# Side-chain replacements in a minibinder for a D27-like domain

The starting design is a helical minibinder of 64 residues, and it has no reliably predicted position on its target. That target is a beta-carotene isomerase D27-like C-terminal domain-containing protein from green plants (Viridiplantae), and the sequence shown may be just one domain of it. All structures and binding outcomes here are computed predictions, not measurements.

Target sequence: MKRHVRCRAAERAAAEPAKVDPFAPENKVAYNDGWLDRIFMKLFTSKIADQLEPGTFSVPNDTQYEDFVRVSKEILRGRSTQEQHALVRRVLLSLVPPGVPAACKVLFRPTQWAAEVNAAVASWGFFWLVGDSELRSQGVEVAPGVLREQKSVVHIKKCRYLEASGCVGLCVNMCKVPTQSFFTNDFGMPLTMNPNFEDLSCEMVFGQVPPLLEQDPVYTQSCFVPHCSLADRIEPCPKTDTERVKARQQQQQQQQPAVTAAAVGAGSSSSSSNGSGGSQG

Starting binder sequence: MFDDLTPEEKFELMRETMRGNHGEAADPVIDAFEELWELIEDPESESGKFFLDFIELYLEHYLR

In silico complex, binder last:
Amino acid sequence: MKRHVRCRAAERAAAEPAKVDPFAPENKVAYNDGWLDRIFMKLFTSKIADQLEPGTFSVPNDTQYEDFVRVSKEILRGRSTQEQHALVRRVLLSLVPPGVPAACKVLFRPTQWAAEVNAAVASWGFFWLVGDSELRSQGVEVAPGVLREQKSVVHIKKCRYLEASGCVGLCVNMCKVPTQSFFTNDFGMPLTMNPNFEDLSCEMVFGQVPPLLEQDPVYTQSCFVPHCSLADRIEPCPKTDTERVKARQQQQQQQQPAVTAAAVGAGSSSSSSNGSGGSQG
Amino acid sequence: MFDDLTPEEKFELMRETMRGNHGEAADPVIDAFEELWELIEDPESESGKFFLDFIELYLEHYLR
Repeated sequence: MKRHVRCRAAERAAAEPAKVDPFAPENKVAYNDGWLDRIFMKLFTSKIADQLEPGTFSVPNDTQYEDFVRVSKEILRGRSTQEQHALVRRVLLSLVPPGVPAACKVLFRPTQWAAEVNAAVASWGFFWLVGDSELRSQGVEVAPGVLREQKSVVHIKKCRYLEASGCVGLCVNMCKVPTQSFFTNDFGMPLTMNPNFEDLSCEMVFGQVPPLLEQDPVYTQSCFVPHCSLADRIEPCPKTDTERVKARQQQQQQQQPAVTAAAVGAGSSSSSSNGSGGSQG
Repeated sequence: MFDDLTPEEKFELMRETMRGNHGEAADPVIDAFEELWELIEDPESESGKFFLDFIELYLEHYLR
């Protein structure tokens, strides 16, 4: 009994052309939050607020999704990306009793069965946060070069948080990276999350070890200008690992005109250059 | 097959199976599930049905 009427905005006959704007008002998903969704919203909002300096955020009695988005933005203030990830990890750990993650490593080793159960639980438990999803079977790379067919992929049709925040940095630093680490390192269940910034979909691939941060393609993604909710409108997004993003963008531009990569690979020392990639994307 | 067990009996069997397979290492998870079970006053609720489905999947996997 998991089907509910709160996710009926998914049919999109006109959404398949390459230039559909996922932020256009006609494409925004409407949500009808039930009492359980509001409990989760208030719980997460309160746990985040508990990690902030006192007086930074006041949790409303009737917490709405917008309150959750607002408190999540406060995580960015005065924190490096590493500090942001550590804060979110503390929030995630505070949602489970002590000792449970370690026990789960013993009880639920990352077998096909465990990965498939994790996907089903995540699809149900994160609905309030990310919106409608479906479970998919696919070949999952459970070890280098080893594919296993398993129904352990949560396909989020259009991420509620990404739509509401409009921010690549919030997606990467508040969700993708800390959630991947929480499941992979704290619970012992490998998780890779693959947001698609063109249509705001996302895949949670349980059983797959995430790439090293240096190798993760999310760091090539520019800000959503003009939709970035942080309002600075700076490219690349100032709330991601800016130096890594600039280095990858510079490498891509150098290879495009067929110039030898050695001239760029000498290490651009002026990482604070605001010459912006000029990417329209 | 677990058709002839009550919801309470299914939960107890899961607890016994976890503890039998993993000893005291399972206790933090068992304790968390006991707290969830107590919060789910009605096994016929949406949350109760979801948790019972999980219990049956667990038992099918480990008791075969």

Each round makes one replacement in the baseline, the best binder so far, and compares the two.

## Round 1: H to W at position 61

H61 lies in the binder's third helix and, with the placement unsettled, has no assignable contacts. Introducing W here lowers the predicted affinity for the target.

The variant cannot be placed reliably either, so contacts do not explain the decline. The starting design remains the baseline.

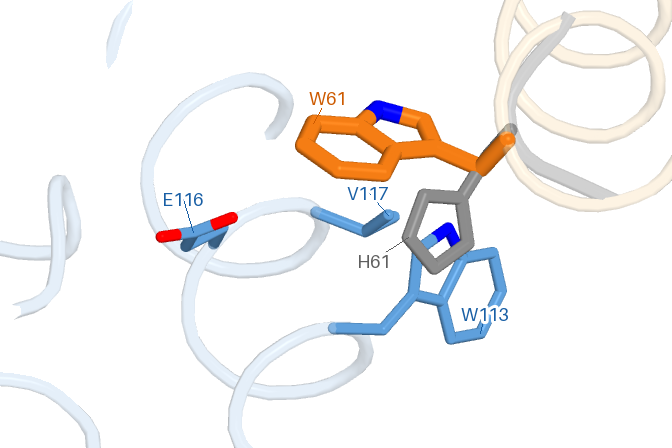
H to W at position 61, with the old binder laid onto the new pose, the old side chain gray, the new one orange, and target W113, E116 and V117 blue. These views use one predicted model apiece and draw its polar contacts as dashes; the text follows the consensus of the predictions, so the two can differ.

## Round 2: H to K at position 61

The same histidine, still without known partners, becomes a flexible, positively charged lysine. In predicted binding, the K61 variant is essentially unchanged.

Its position on the target remains uncertain, which suggests that a charge here is not enough to anchor the binder. H61 stays.

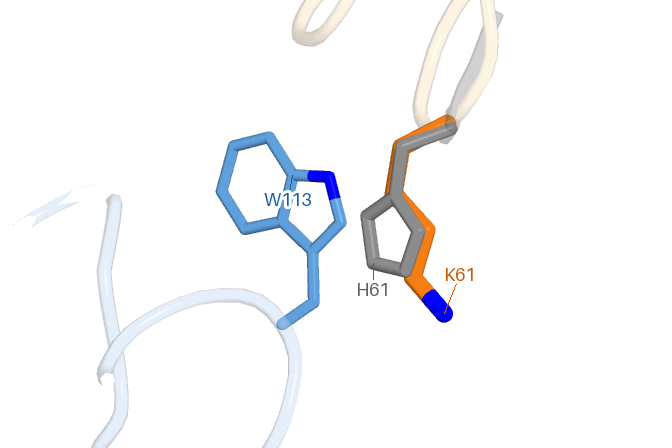
H to K at position 61, shown with target W113.

## Round 3: S to F at position 47

S47, a small polar residue in the binder's third helix, also has no assignable contacts. Replacing it with F yields a binder predicted to grip the target far more firmly than the baseline.

The complex now has a well-defined arrangement, with F47 resting against target W124. Phenylalanine offers tryptophan a broad nonpolar surface that serine lacks, and this probably anchors the helix. F47 is carried forward.

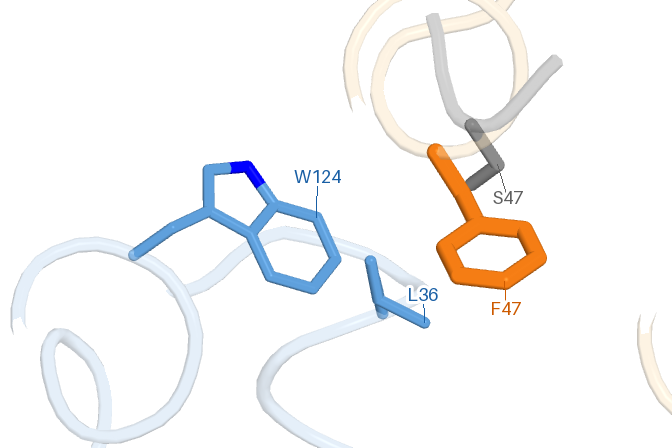
S to F at position 47, shown with target L36 and W124.

## Round 4: P to Y at position 28

In the baseline, P28 of the second helix nestles against target G99, V100 and A103. Tyrosine in its place produces much looser predicted binding.

The binder no longer settles into a dependable position. Glycine and alanine allow a close approach to this part of the target, so a large aromatic side chain may simply lack room. P28 stays.

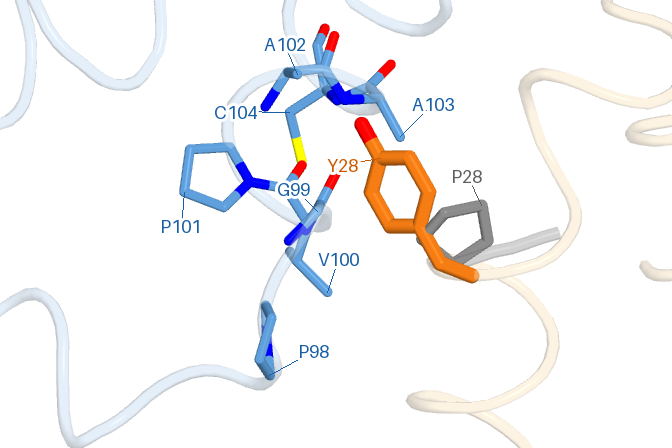
P to Y at position 28, with the variant laid onto the earlier pose beside target residues P98 through C104.

## Round 5: M to E at position 18

M18, in the binder's first helix, lies against target L107. The predicted affinity with E at this position trails that of the baseline by a wide margin.

No trustworthy placement emerges. A likely reason is that glutamate brings a charge to a leucine surface, where it would shed water without gaining a polar partner. M18 is retained.

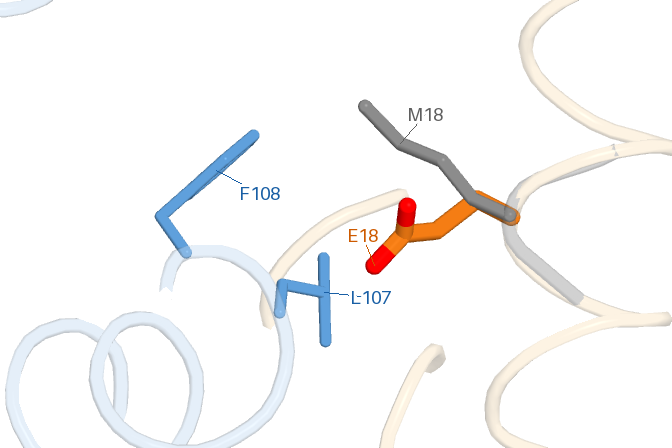
M to E at position 18, with the variant laid onto the earlier pose beside target L107 and F108.

## Round 6: F to V at position 50

F50 reaches from the binder's third helix to target V121 and W124. After replacement with V, predicted affinity is sharply reduced.

The variant's position becomes uncertain. Lost aromatic surface is one possible factor, but size need not be the cause: valine branches next to the backbone and tends to suit helices poorly. The baseline keeps F50.

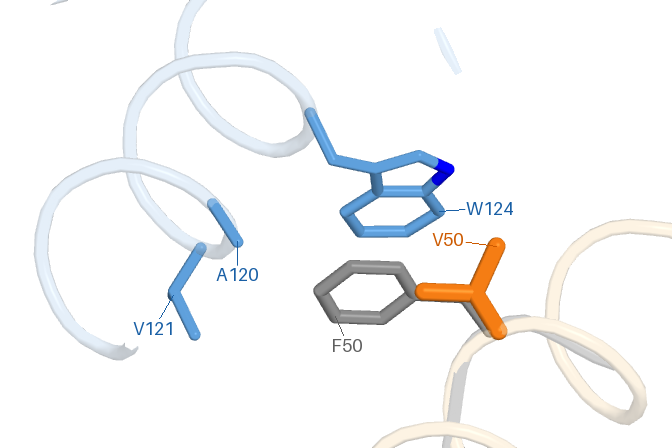
F to V at position 50, with the variant laid onto the earlier pose beside target A120, V121 and W124.

## Round 7: P to L at position 28

Leucine now takes the place of the binder proline that meets target G99, V100 and A103. Introducing it greatly lowers the predicted affinity.

As with tyrosine, the complex loses its defined arrangement. Nonpolar character alone is apparently insufficient, and proline's compact shape or its restraint on the backbone may be what matters. P28 stays.

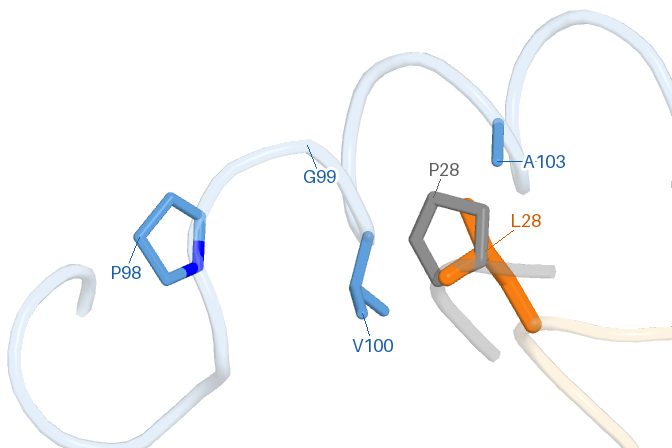
P to L at position 28, shown with target P98, G99, V100 and A103.

## Round 8: F to Y at position 47

This replacement adds a hydroxyl group to the binder ring that rests on target W124. In modelled binding, the Y47 variant is severely impaired.

Its contacts cannot be read with confidence. The hydroxyl may crowd the site or be buried without a hydrogen-bond partner. Together with the serine result, this suggests a preference for a wholly nonpolar side chain, and F47 remains.

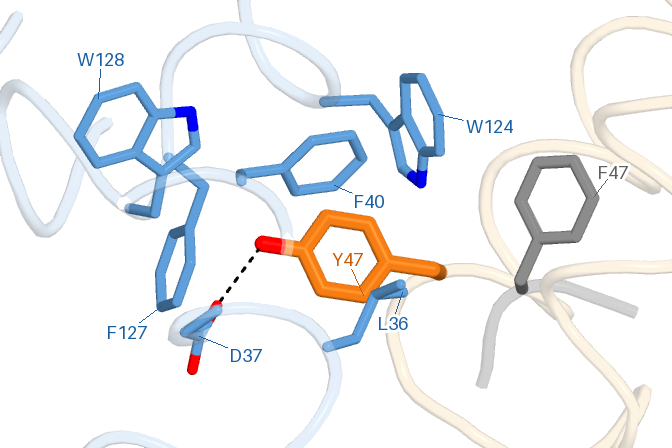
F to Y at position 47, shown with target L36, D37, F40, W124, F127 and W128.

## Round 9: A to I at position 25

A25, in the binder's second helix, only grazes target A103, V106 and L107. Replacing it with I yields a binder expected to hold the target more firmly than the baseline.

I25 makes solid contact with target V106, probably filling space that alanine leaves open. The gain comes even though binder M18 loses its contact with target L107 in this structure. I25 joins F47 in the baseline.

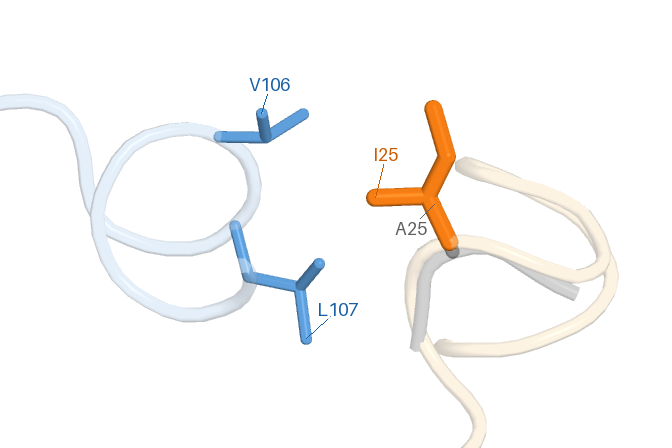
A to I at position 25, shown with target V106 and L107.

## Round 10: E to Q at position 46

E46, in the binder's third helix, brushes target L36 and W124. Glutamine, similar in shape but uncharged, produces far looser predicted binding than the baseline.

The binder can no longer be placed with confidence. The negative charge may help through longer-range attraction or by stabilizing the start of its helix, but such light contacts do not explain so large a loss. E46 is kept.

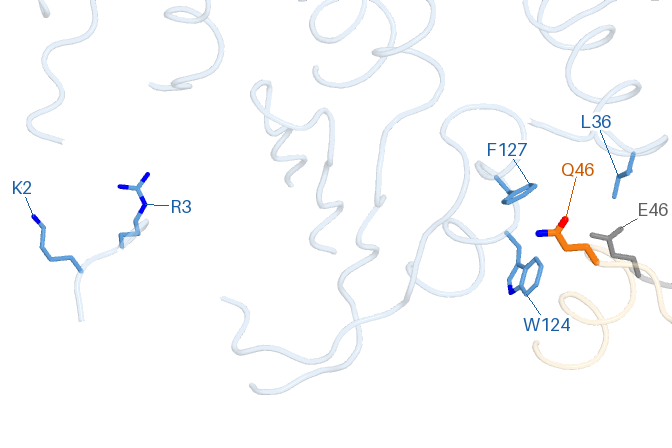
E to Q at position 46, shown with target K2, R3, L36, W124 and F127.

## Round 11: A to F at position 32

A32, in the binder's second helix, touches P97 in a target loop. The computed affinity with F at this position exceeds that of the baseline.

F32 keeps the contact with target P97 and also reaches V96 and V100. The ring plausibly covers a nonpolar patch too broad for a methyl group. F32 is carried forward with I25 and F47.

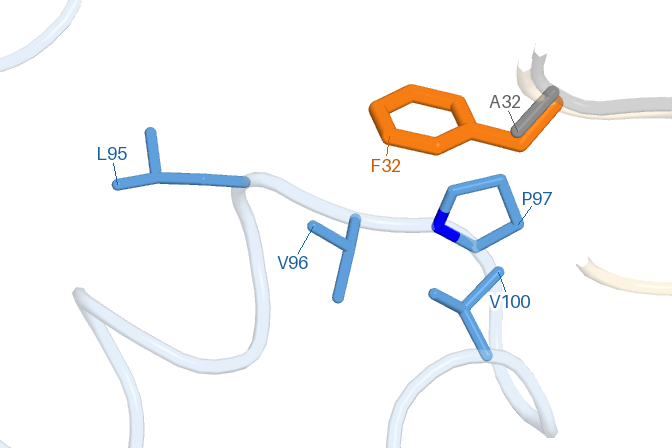
A to F at position 32, shown with target L95, V96, P97 and V100.

## Round 12: I to V at position 25

Binder I25 leans on target V106, and valine shortens it by one carbon. Predicted affinity after this replacement is about the same.

V25 still meets target V106, although elsewhere binder E46 loses the contact it makes with target W124 in the current baseline. Either branched side chain seems long enough to reach V106. The baseline retains I25.

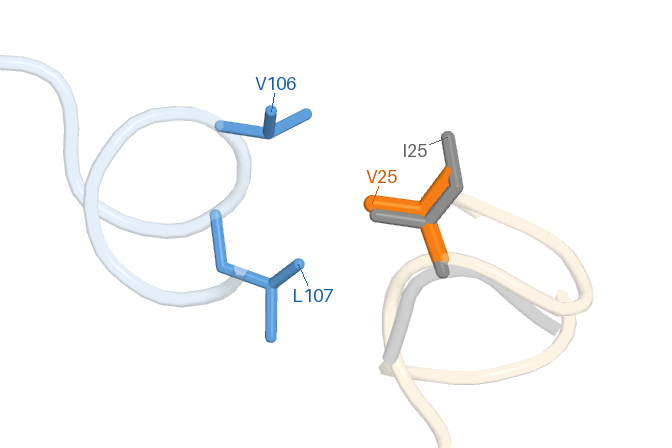
I to V at position 25, shown with target V106 and L107.

## Round 13: F to A at position 50

Binder F50 still lies against target V121 and W124. Introducing A, which removes the whole ring, leaves the predicted affinity roughly where it is.

A50 touches target W124 but no longer V121, so the ring appears dispensable in this baseline. Valine's poor showing in round 6 may reflect its branching, since alanine suits helices well. Alternatively, I25 and F32, both absent then, may now cushion the loss; these variants cannot separate the two explanations. F50 stays.

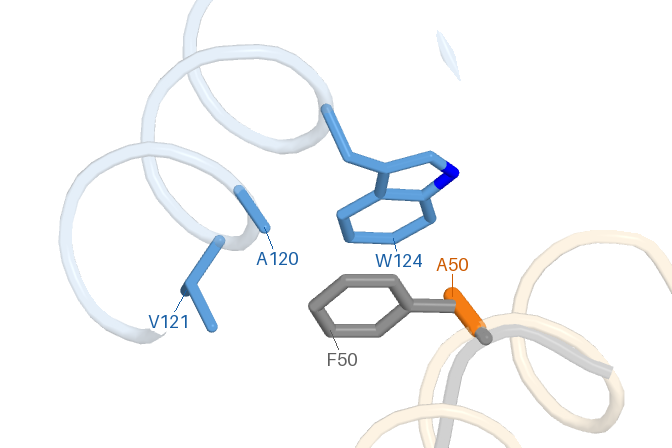
F to A at position 50, shown with target A120, V121 and W124.

## Round 14: H to Y at position 61

In the current baseline, H61 sits against target W113 near the end of the binder's third helix. In predicted binding, the Y61 variant is strongly impaired.

Y61 still contacts W113, and neighboring binder Y62 gains a hydrogen bond to the backbone of target L107, so the contacts do not account for the decline. Tryptophan also fares worse in round 1, whereas lysine is neutral in round 2. Larger rings may therefore be unwelcome, though those earlier complexes are uncertain. H61 is retained.

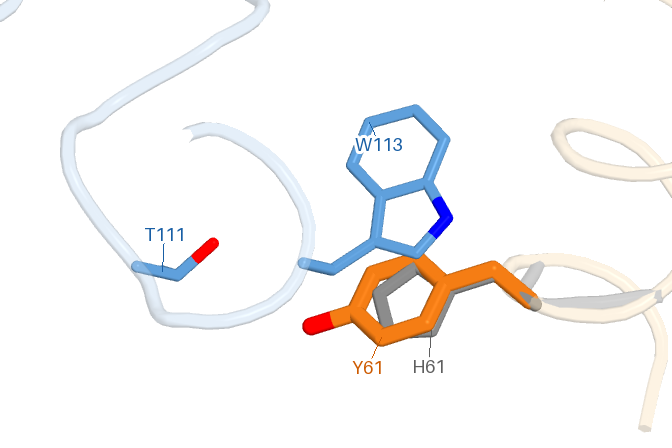
H to Y at position 61, shown with target T111 and W113.

## The best design and what this target wants

The best design is the round 11 variant, which combines A to I at position 25, A to F at position 32 and S to F at position 47. It ranks far above the start in predicted binding, and its interface is modelled with confidence.

Final binder sequence: MFDDLTPEEKFELMRETMRGNHGEIADPVIDFFEELWELIEDPESEFGKFFLDFIELYLEHYLR

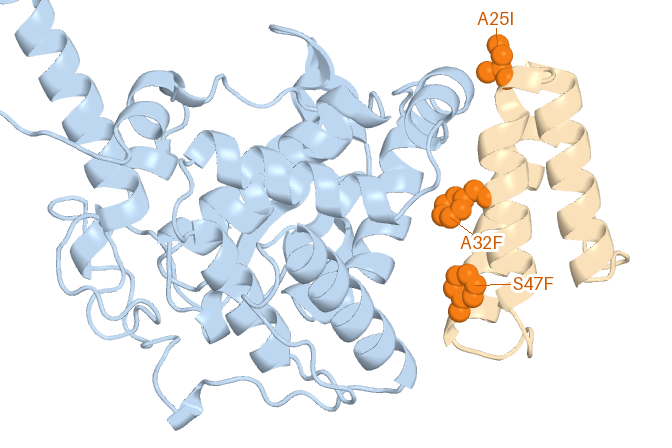
The whole final complex, with the target pale blue, the binder pale orange, and side chains that differ from the start as orange spheres.

The predictions favor a largely nonpolar binding face spanning two stretches of the target. Along target V96 to L107, they favor a broad ring at binder position 32, compact proline at 28, and isoleucine or valine at 25. Binder M18, H22, A26 and V29 gather around target L107, though only M18 is tested here.

Along the target helix from W113 to W124, the predictions most clearly favor phenylalanine at binder position 47, against target W124, with glutamate beside it at 46. Position 50 accepts phenylalanine or alanine in the best design, and histidine is preferred over tyrosine at 61. Binder F54, Y58 and Y62 meet target V117, F108 and W113 respectively, but their individual contributions are untested.

The predictions argue against bulkier side chains at binder position 28, a negative charge at 18, loss of the charge at 46, a hydroxyl at 47 and large rings at 61. Valine at 50 is also disfavored, at least without I25 and F32. Overall, they favor added nonpolar bulk where a small side chain leaves nonpolar target surface uncovered, and compact residues where the fit is already close.